The target is the HopJ type III effector protein, and the chain used here may be a single domain of it. The site combines a helical surface with a short stretch of strand and nearby loops, and the binder is a 78-residue helical minibinder that meets it with helices 1 and 3.

Target sequence: MTIDTFIKKLKSTPEAIEFSETMSVIEAHYHFTPSAFTNGTLENAEGQNSGSCKLFAFAKDQQLSKEETLACFGSYYFNDVLDDPEGTGHQNIRNFMQTGFQGLVFSQDPLKKK

Starting binder sequence: SRAVTEALMQRVEKAGELMEFGKPKQKKEAAQEMAIVLVDLQQELARAQGEGAPEEELEDLRQLIAEAQRRLRAYRHQ

This is the structural model for those sequences.
Amino acid sequence: MTIDTFIKKLKSTPEAIEFSETMSVIEAHYHFTPSAFTNGTLENAEGQNSGSCKLFAFAKDQQLSKEETLACFGSYYFNDVLDDPEGTGHQNIRNFMQTGFQGLVFSQDPLKKK
Amino acid sequence: SRAVTEALMQRVEKAGELMEFGKPKQKKEAAQEMAIVLVDLQQELARAQGEGAPEEELEDLRQLIAEAQRRLRAYRHQ
Repeated sequence: MTIDTFIKKLKSTPEAIEFSETMSVIEAHYHFTPSAFTNGTLENAEGQNSGSCKLFAFAKDQQLSKEETLACFGSYYFNDVLDDPEGTGHQNIRNFMQTGFQGLVFSQDPLKKK
Repeated sequence: SRAVTEALMQRVEKAGELMEFGKPKQKKEAAQEMAIVLVDLQQELARAQGEGAPEEELEDLRQLIAEAQRRLRAYRHQ
């Protein structure tokens, strides 16, 4: 799947996105370097939460909206988080809902286009 | 082979996903799978080197080994 095809699907049918599709498009088109990152009040050590690391960096590089970025998590956002607003799981998703890109800081650029 | 390397890649990706987003039992099972796939990756790298596989495939295997090791270290320090 090309990046453009993925973005078109994301914009037209965001609730149909699966997390595995997001990972596949990133891995097909980017080289990944593990990076520590801050997400609001959540600190992620280098190598910790690498799926979220890739996803947030991809969203930043592709200039996705906050809502488009959240949709890239697929059912982890749409079901696990949205159906359980009082839950504590998926802290990277929940923190990004609060502070978005303004709270997102990488120690180094984790993605470089192939 | 490229097919074996791609199958191992999918195992690393799925185990990594569940180690990050799974429920507590799923995280433990995925960490166990990640440890198994790390051994399988190391064996495949050795086999592929002995067969003279393309450098791109060898590099993919080395990166998967590094990823599996990183995720296991992070999990063990939680």

All structures and binding effects here come from computation rather than measurement, so they may be mistaken.

At the start, binder helix 1 places Glu13 beside target Glu27, Glu17 against target Phe19 and Tyr76, and Glu20 along the target segment from Asn49 to Ser52. Binder Phe21 sits among target Phe19, Phe73, Tyr76 and His90. On helix 3, binder Arg70, Arg71 and Ala74 lie near target Pro34, Lys54 and Gln48, respectively. Each trial is made from the running best and compared with it.

Trial 1 is E13L, and it is predicted to be beneficial. Binder Glu13 rests against target Glu27, which puts two negative charges close together. Leucine touches the same residue without carrying a charge, and it suits a helix well, so the likely gain is relief from repulsion. E13L goes into the running best.

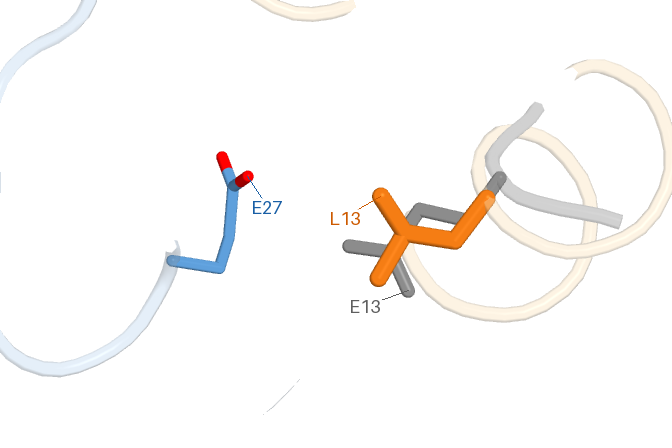
E13L beside target Glu27, with the old side chain in gray, the new one in orange and the target in blue. Each close-up shows one of several predicted models, with close polar atoms joined by dashes; the text counts only contacts that most of the models share.

With R70W in trial 2, predicted binding is stronger. Arg70 on binder helix 3 lies against target Pro34, and tryptophan keeps that contact while also reaching target Glu46. Elsewhere, binder Met9 now meets target Glu27, and binder Gln63 packs against target His31 and hydrogen bonds to it. The benefit could come from the local packing or from this broader settling of the interface. R70W is carried forward.

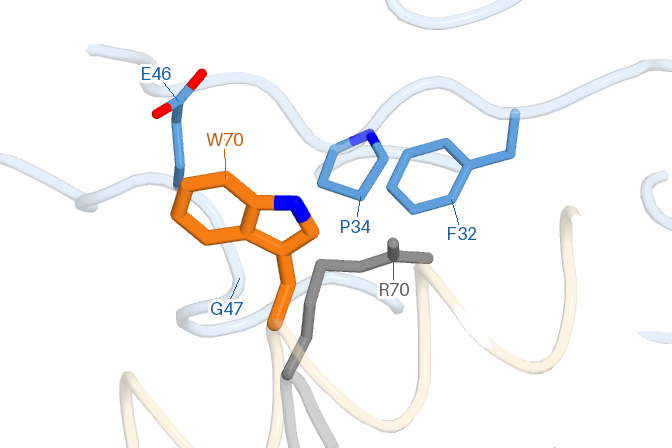
R70W with target Phe32, Pro34, Glu46 and Gly47.

Trial 3 combines F21Y+E67L, and the pair is predicted to be strongly deleterious. In the running best, binder Phe21 fills the target's aromatic cluster, while binder Glu67 lies on target Phe32 and forms a salt bridge with target Lys54. The variant cannot be placed reliably on the target, so there are no new contacts to interpret. A hydroxyl added within the cluster and the loss of a charge pair are both plausible costs, but this trial cannot separate them. Neither mutation is kept.

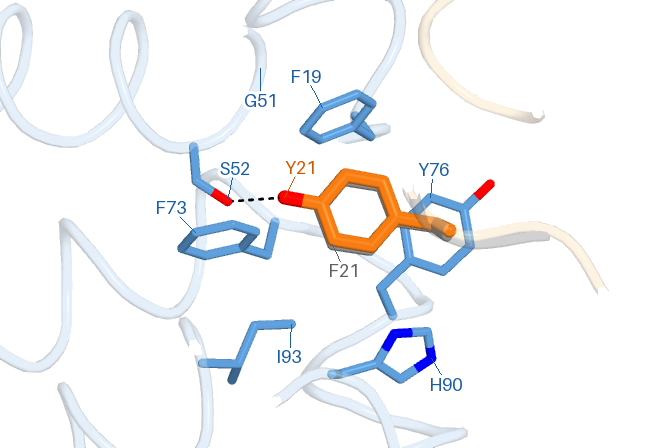
F21Y among target residues including Phe19, Ser52, Phe73, Tyr76 and His90.

Trial 4, E17F, makes predicted binding much weaker. Binder Glu17 leans on target Phe19 and Tyr76 and hydrogen bonds to the tyrosine. Phenylalanine touches target Phe19 and Ser20 but loses Tyr76 altogether. Although the neighbors are aromatic, another ring apparently cannot replace that polar link, and Glu17 stays.

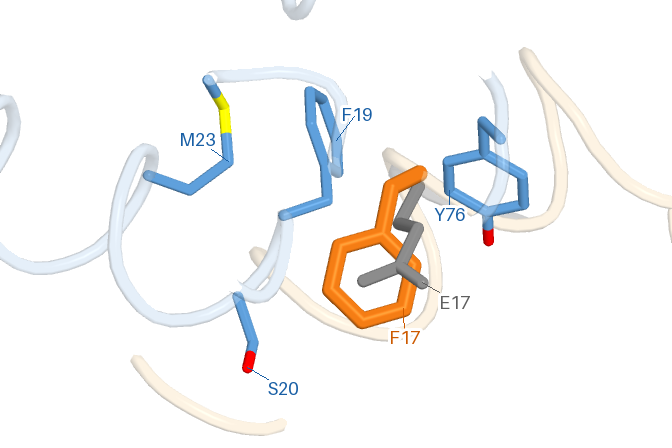
E17F near target Phe19, Ser20, Met23 and Tyr76.

In trial 5, F21I is predicted to be very harmful. Isoleucine still contacts target Phe19 and Tyr76 but no longer reaches Phe73 or His90. Binder helix 1 picks up contacts with target Ser24 and Ser50, while helix 3 loses packing against target His31, Phe32 and Ser50. A shorter, branched side chain probably fills the cluster less well than a flat ring and lets the binder shift. The mutation is dropped.

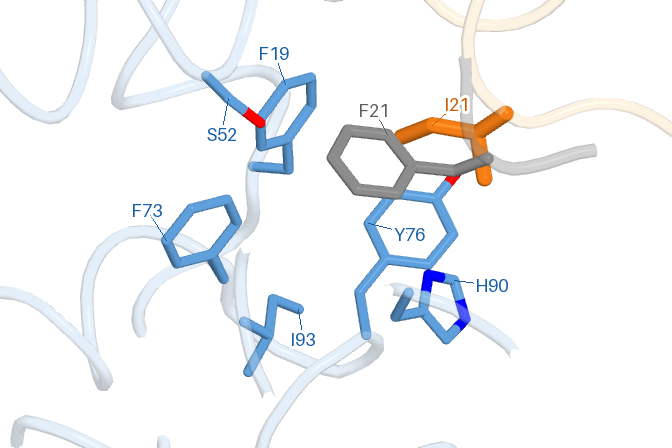
F21I surrounded by target Phe19, Ser52, Phe73, Tyr76, His90 and Ile93.

Trial 6 tries E17M, which is predicted to be deleterious. Methionine is unbranched and similar in length to glutamate, and it retains the contact with target Phe19. Both the packing and the hydrogen bond with target Tyr76 disappear, which suggests that a similar shape is not enough. The running best is unchanged.

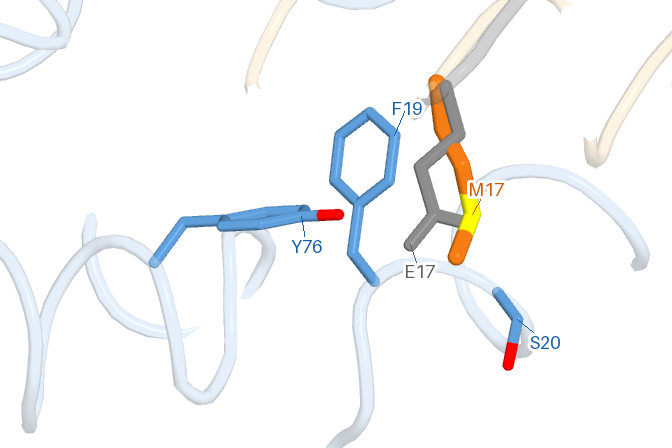
E17M with target Phe19, Ser20 and Tyr76.

For M9R+R71Y in trial 7, predicted binding is weaker. At binder position 9, simple packing against target Glu27 becomes a salt bridge. Binder Tyr71 keeps the arginine's contact with target Ser50 and removes a positive charge near target Lys54. Both changes look electrostatically sensible, and the only loss elsewhere is the packing of binder Gln63 on target His31, so the contacts do not readily explain the result. The pair is set aside.

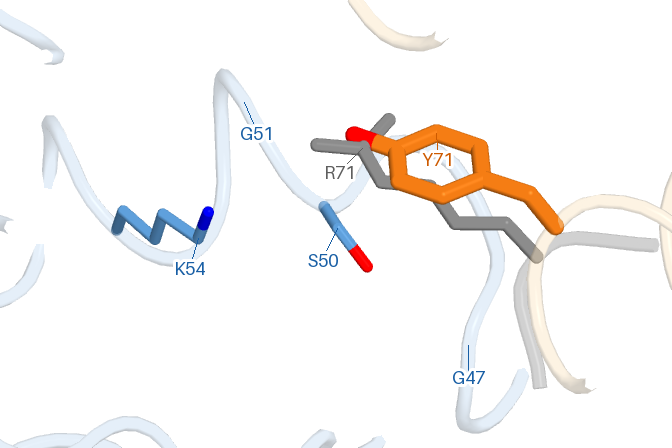
R71Y beside target Gly47, Ser50, Gly51 and Lys54.

Trial 8 is E17L, and it is predicted to be strongly deleterious. This is an informative comparison, because leucine packs against both target Phe19 and Tyr76, as glutamate does. What it cannot supply is the hydrogen bond to Tyr76. Phenylalanine and methionine lack it too, making that bond the likeliest reason glutamate is preferred over all three. The binder keeps Glu17.

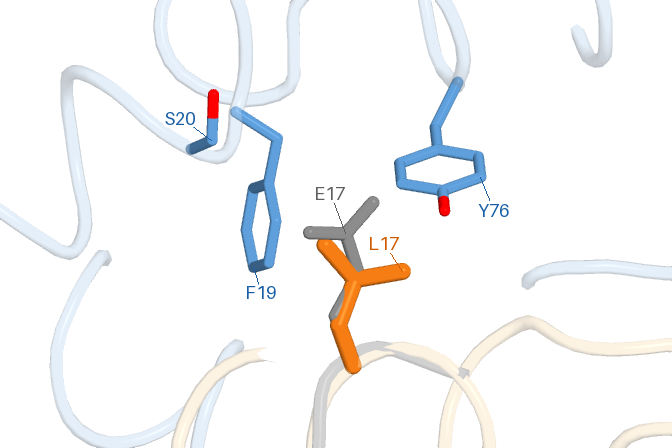
E17L next to target Phe19, Ser20 and Tyr76.

Trial 9 pairs F21P+R71L, and predicted binding is far weaker. No dependable bound arrangement emerges for this variant. Proline removes the ring that occupies the target's aromatic cluster and, lacking a backbone NH, may also distort binder helix 1. Leucine replaces an arginine that rests on target Ser50, and its share of the damage is unknown. Both mutations are discarded.

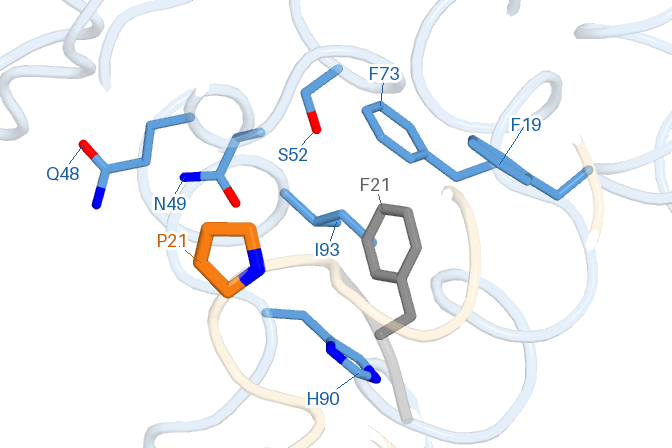
F21P, with the variant overlaid on the earlier design's pose, near target residues including Phe19, Phe73, His90 and Ile93.

Q78E, in trial 10, is predicted to be neutral. Binder Gln78 sits in the loop at the end of the chain and only grazes target Gln48, whereas glutamate forms a hydrogen bond with it. A bond at a presumably mobile, exposed terminus has to compete with water, which may be why it adds so little. The mutation is not adopted.

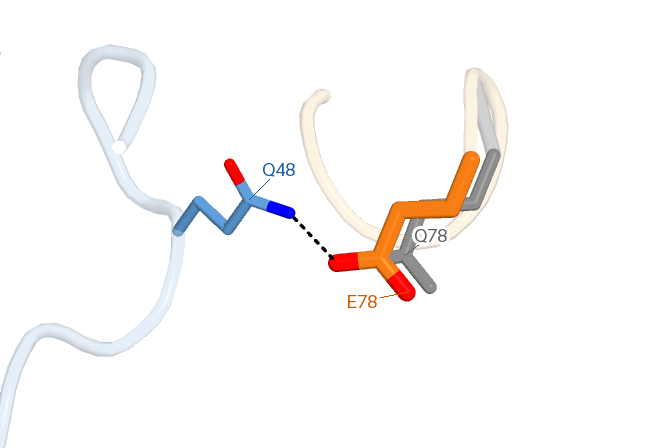
Q78E beside target Gln48.

Trial 11 brings in E20D+W70A, and together they are predicted to be helpful. The shorter Asp20 keeps the contact with target Asn49 and the hydrogen bond to the Gly51 backbone, but gives up packing on Gly51 and hydrogen bonding to Ser52. Binder Ala70 still touches target Pro34 but leaves Glu46, which now forms a salt bridge with binder Arg73. Binder Arg71 is also no longer close to the like charge of target Lys54.

One reading is that smaller side chains let the helices settle with better charge pairing, outweighing the contacts surrendered. Neither mutation is tested alone, so the credit belongs to the pair. The running best now carries E13L+E20D+R70A relative to the start.

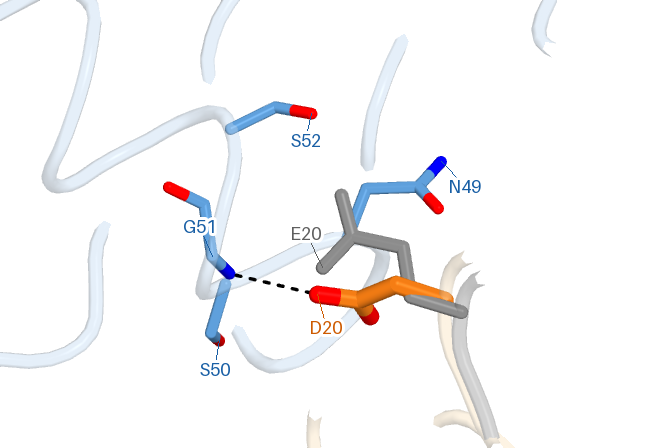
E20D alongside target Asn49, Ser50, Gly51 and Ser52.

In trial 12, Q78S leaves predicted binding about the same. The glutamine's glancing contact with target Gln48 gives way to a serine with no consistent partner. Taken with Q78E, this suggests that the binder's last residue contributes little to the interface. Gln78 remains.

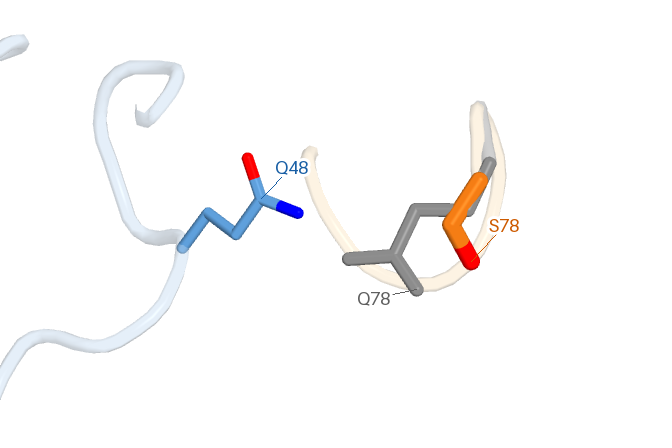
Q78S with target Gln48.

Trial 13, Q10R+E67M, is predicted to be harmful. Binder position 10 has no persistent target contact as either glutamine or arginine. Binder Met67 preserves the packing on target Phe32 and removes a negative charge near target Glu27, but it loses the salt bridge to target Lys54. That loss is the most visible explanation, though an effect of Q10R cannot be excluded. Neither is carried forward.

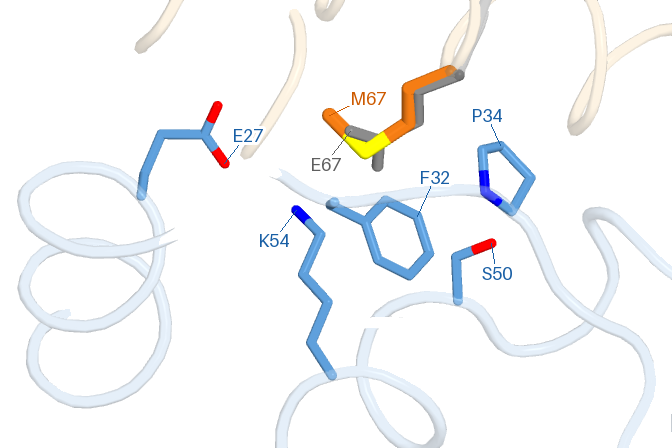
E67M among target Glu27, Phe32, Pro34, Ser50 and Lys54.

Trial 14 makes E59H, which is predicted to be harmless but no help. Glu59 on binder helix 3 only brushes target His31, and histidine packs against it more fully. Meanwhile, the salt bridge between binder Asp60 and target Lys114 is lost. The two changes may cancel, or both may be minor, and the running best stands.

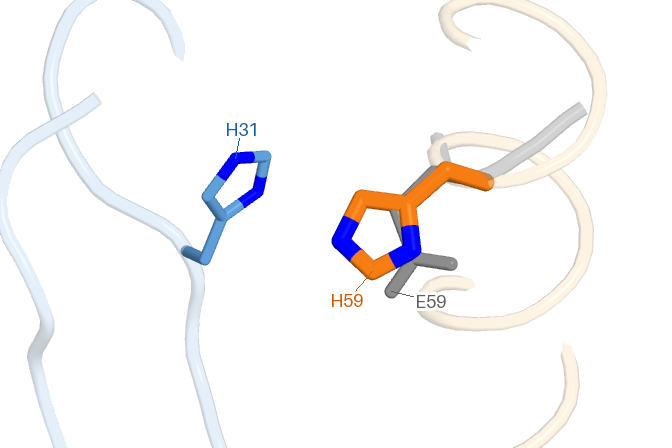
E59H next to target His31.

With L13M in trial 15, predicted binding is essentially unchanged. Binder Leu13 contacts target Glu27, and methionine extends that packing to target Met23 and Ser24. The extra reach brings no evident benefit, which fits the idea that the main need here is to avoid a negative charge beside Glu27. Leucine is retained.

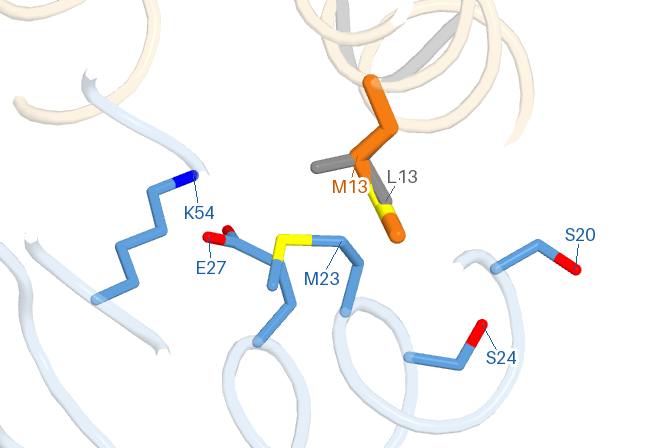
L13M with target Ser20, Met23, Ser24, Glu27 and Lys54.

Trial 16 combines E17Q+Q63T and is predicted to be neutral. Binder Gln17 reproduces the glutamate's packing on target Phe19 and Tyr76, as well as the hydrogen bond to Tyr76. Binder Thr63 still touches target His31 but loses its hydrogen bond there. Binder Asp60 now supplies one, while binder Glu59 packs on His31 and binder Leu13 reaches target Met23.

Compensation between the mutations is possible, but the contrast with the hydrophobic replacements suggests that position 17 needs hydrogen bonding more than it needs charge. The running best stays as it is.

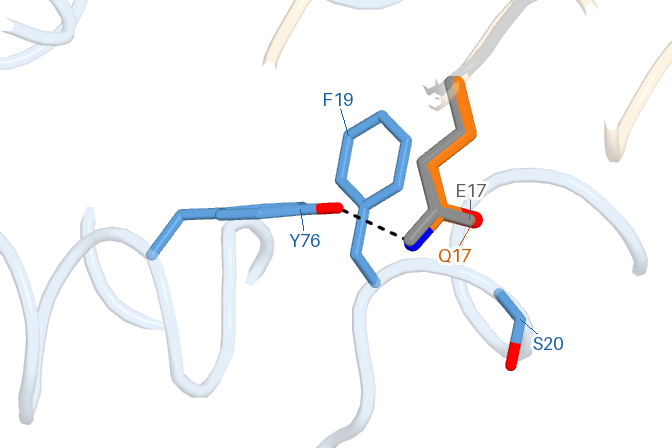
E17Q near target Phe19, Ser20 and Tyr76.

Trial 17 takes M9R alone, and it is predicted to be neutral. Arginine keeps the methionine's packing on target Glu27 and adds a salt bridge to it, while the bridge from binder Asp60 to target Lys114 disappears. This points toward R71Y as the liability in trial 7, although the running best has changed since then and the comparison is imperfect. Met9 stays.

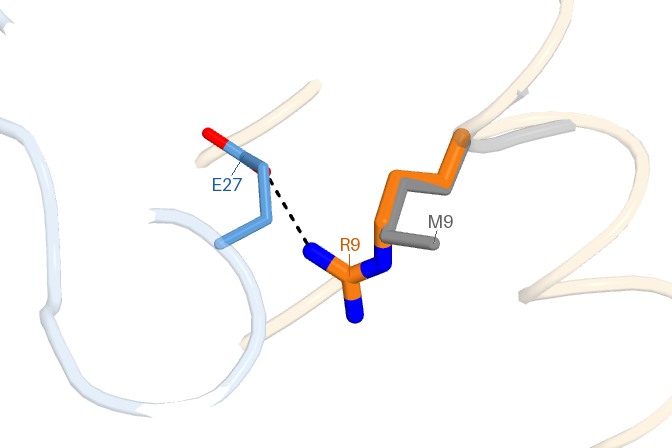
M9R beside target Glu27.

In trial 18, F21Y on its own gives weaker predicted binding. Tyrosine keeps the ring's contacts with target Phe19, Phe73, Tyr76 and His90 and adds hydrogen bonds to the side chain and backbone of target Ser52. Binder Leu13 also gains a contact with target Met23. The contacts alone do not account for the decline, though the new bonds may fail to repay the cost of stripping water from the hydroxyl. Phe21 is kept.

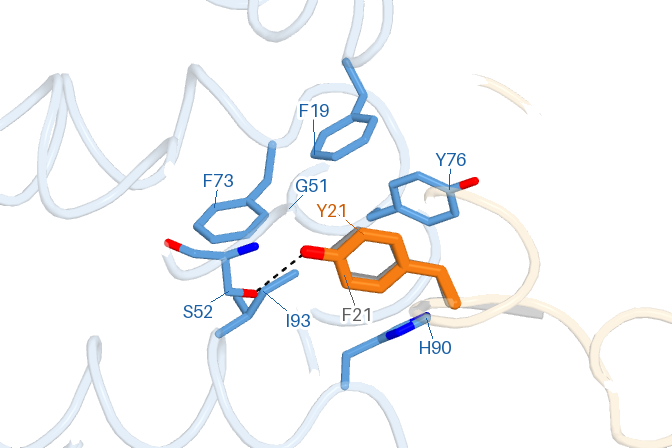
F21Y with target Phe19, Gly51, Ser52, Phe73, Tyr76, His90 and Ile93.

Trial 19 is M9H, and predicted binding stays about level. Histidine lies against target Glu27 as methionine does and also hydrogen bonds to it. However, binder Asp60 loses its salt bridge with target Lys114, and binder Arg71 comes near target Lys54 again. As with arginine, a polar link from position 9 appears to give no net gain, and the mutation is not kept.

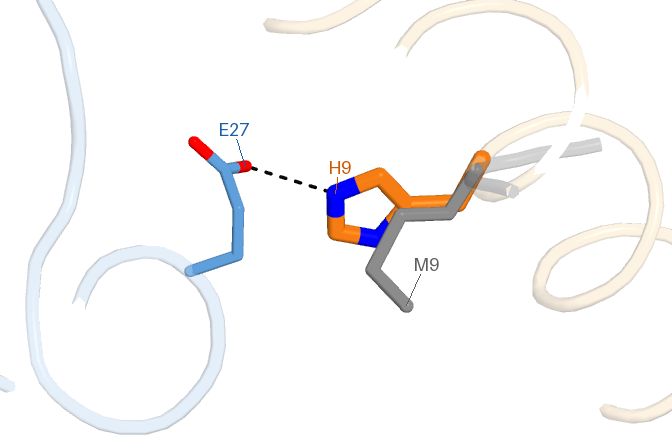
M9H next to target Glu27.

The best design overall is the one from trial 11, carrying E13L+E20D+R70A. Its predicted binding is much stronger than that of the start, and its interface is modelled with confidence.

Final binder sequence: SRAVTEALMQRVLKAGELMDFGKPKQKKEAAQEMAIVLVDLQQELARAQGEGAPEEELEDLRQLIAEAQARLRAYRHQ

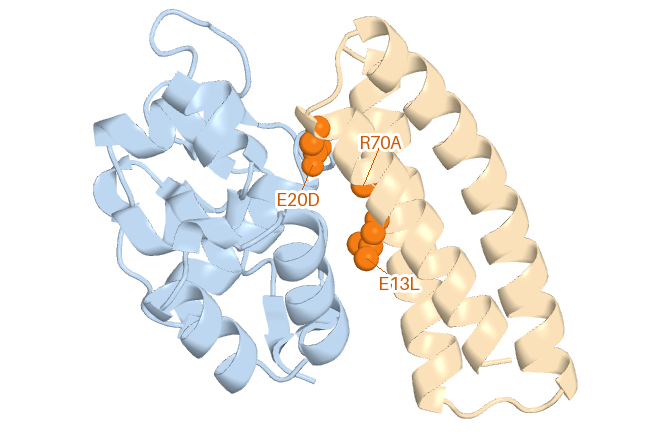
The whole final complex, with the target in pale blue, the binder in pale orange and the side chains that differ from the start as orange spheres.

For this target, the predictions favor a binder anchored by positions 17 and 21 of helix 1. Position 21 does best with phenylalanine among target Phe19, Phe73, Tyr76 and His90, where both isoleucine and tyrosine are predicted to be harmful. Position 17 calls for a side chain that hydrogen bonds to target Tyr76, meaning glutamate or probably glutamine. Position 13 favors an uncharged residue such as leucine or methionine beside target Glu27.

The predictions also favor the compact pair of Asp20, at the backbone of target Gly51, and Ala70, against target Pro34. In that arrangement, binder Asp60, Glu67 and Arg73 form salt bridges with target Lys114, Lys54 and Glu46, respectively. Binder Glu67 and Arg71 look worth keeping, although they are only ever changed alongside other mutations, while positions 9, 59 and 78 tolerate the single substitutions tried. The main things to avoid are a negative charge at 13, a hydrophobic replacement at 17, any departure from the plain aromatic ring at 21, and the assumption that an added contact means stronger predicted binding.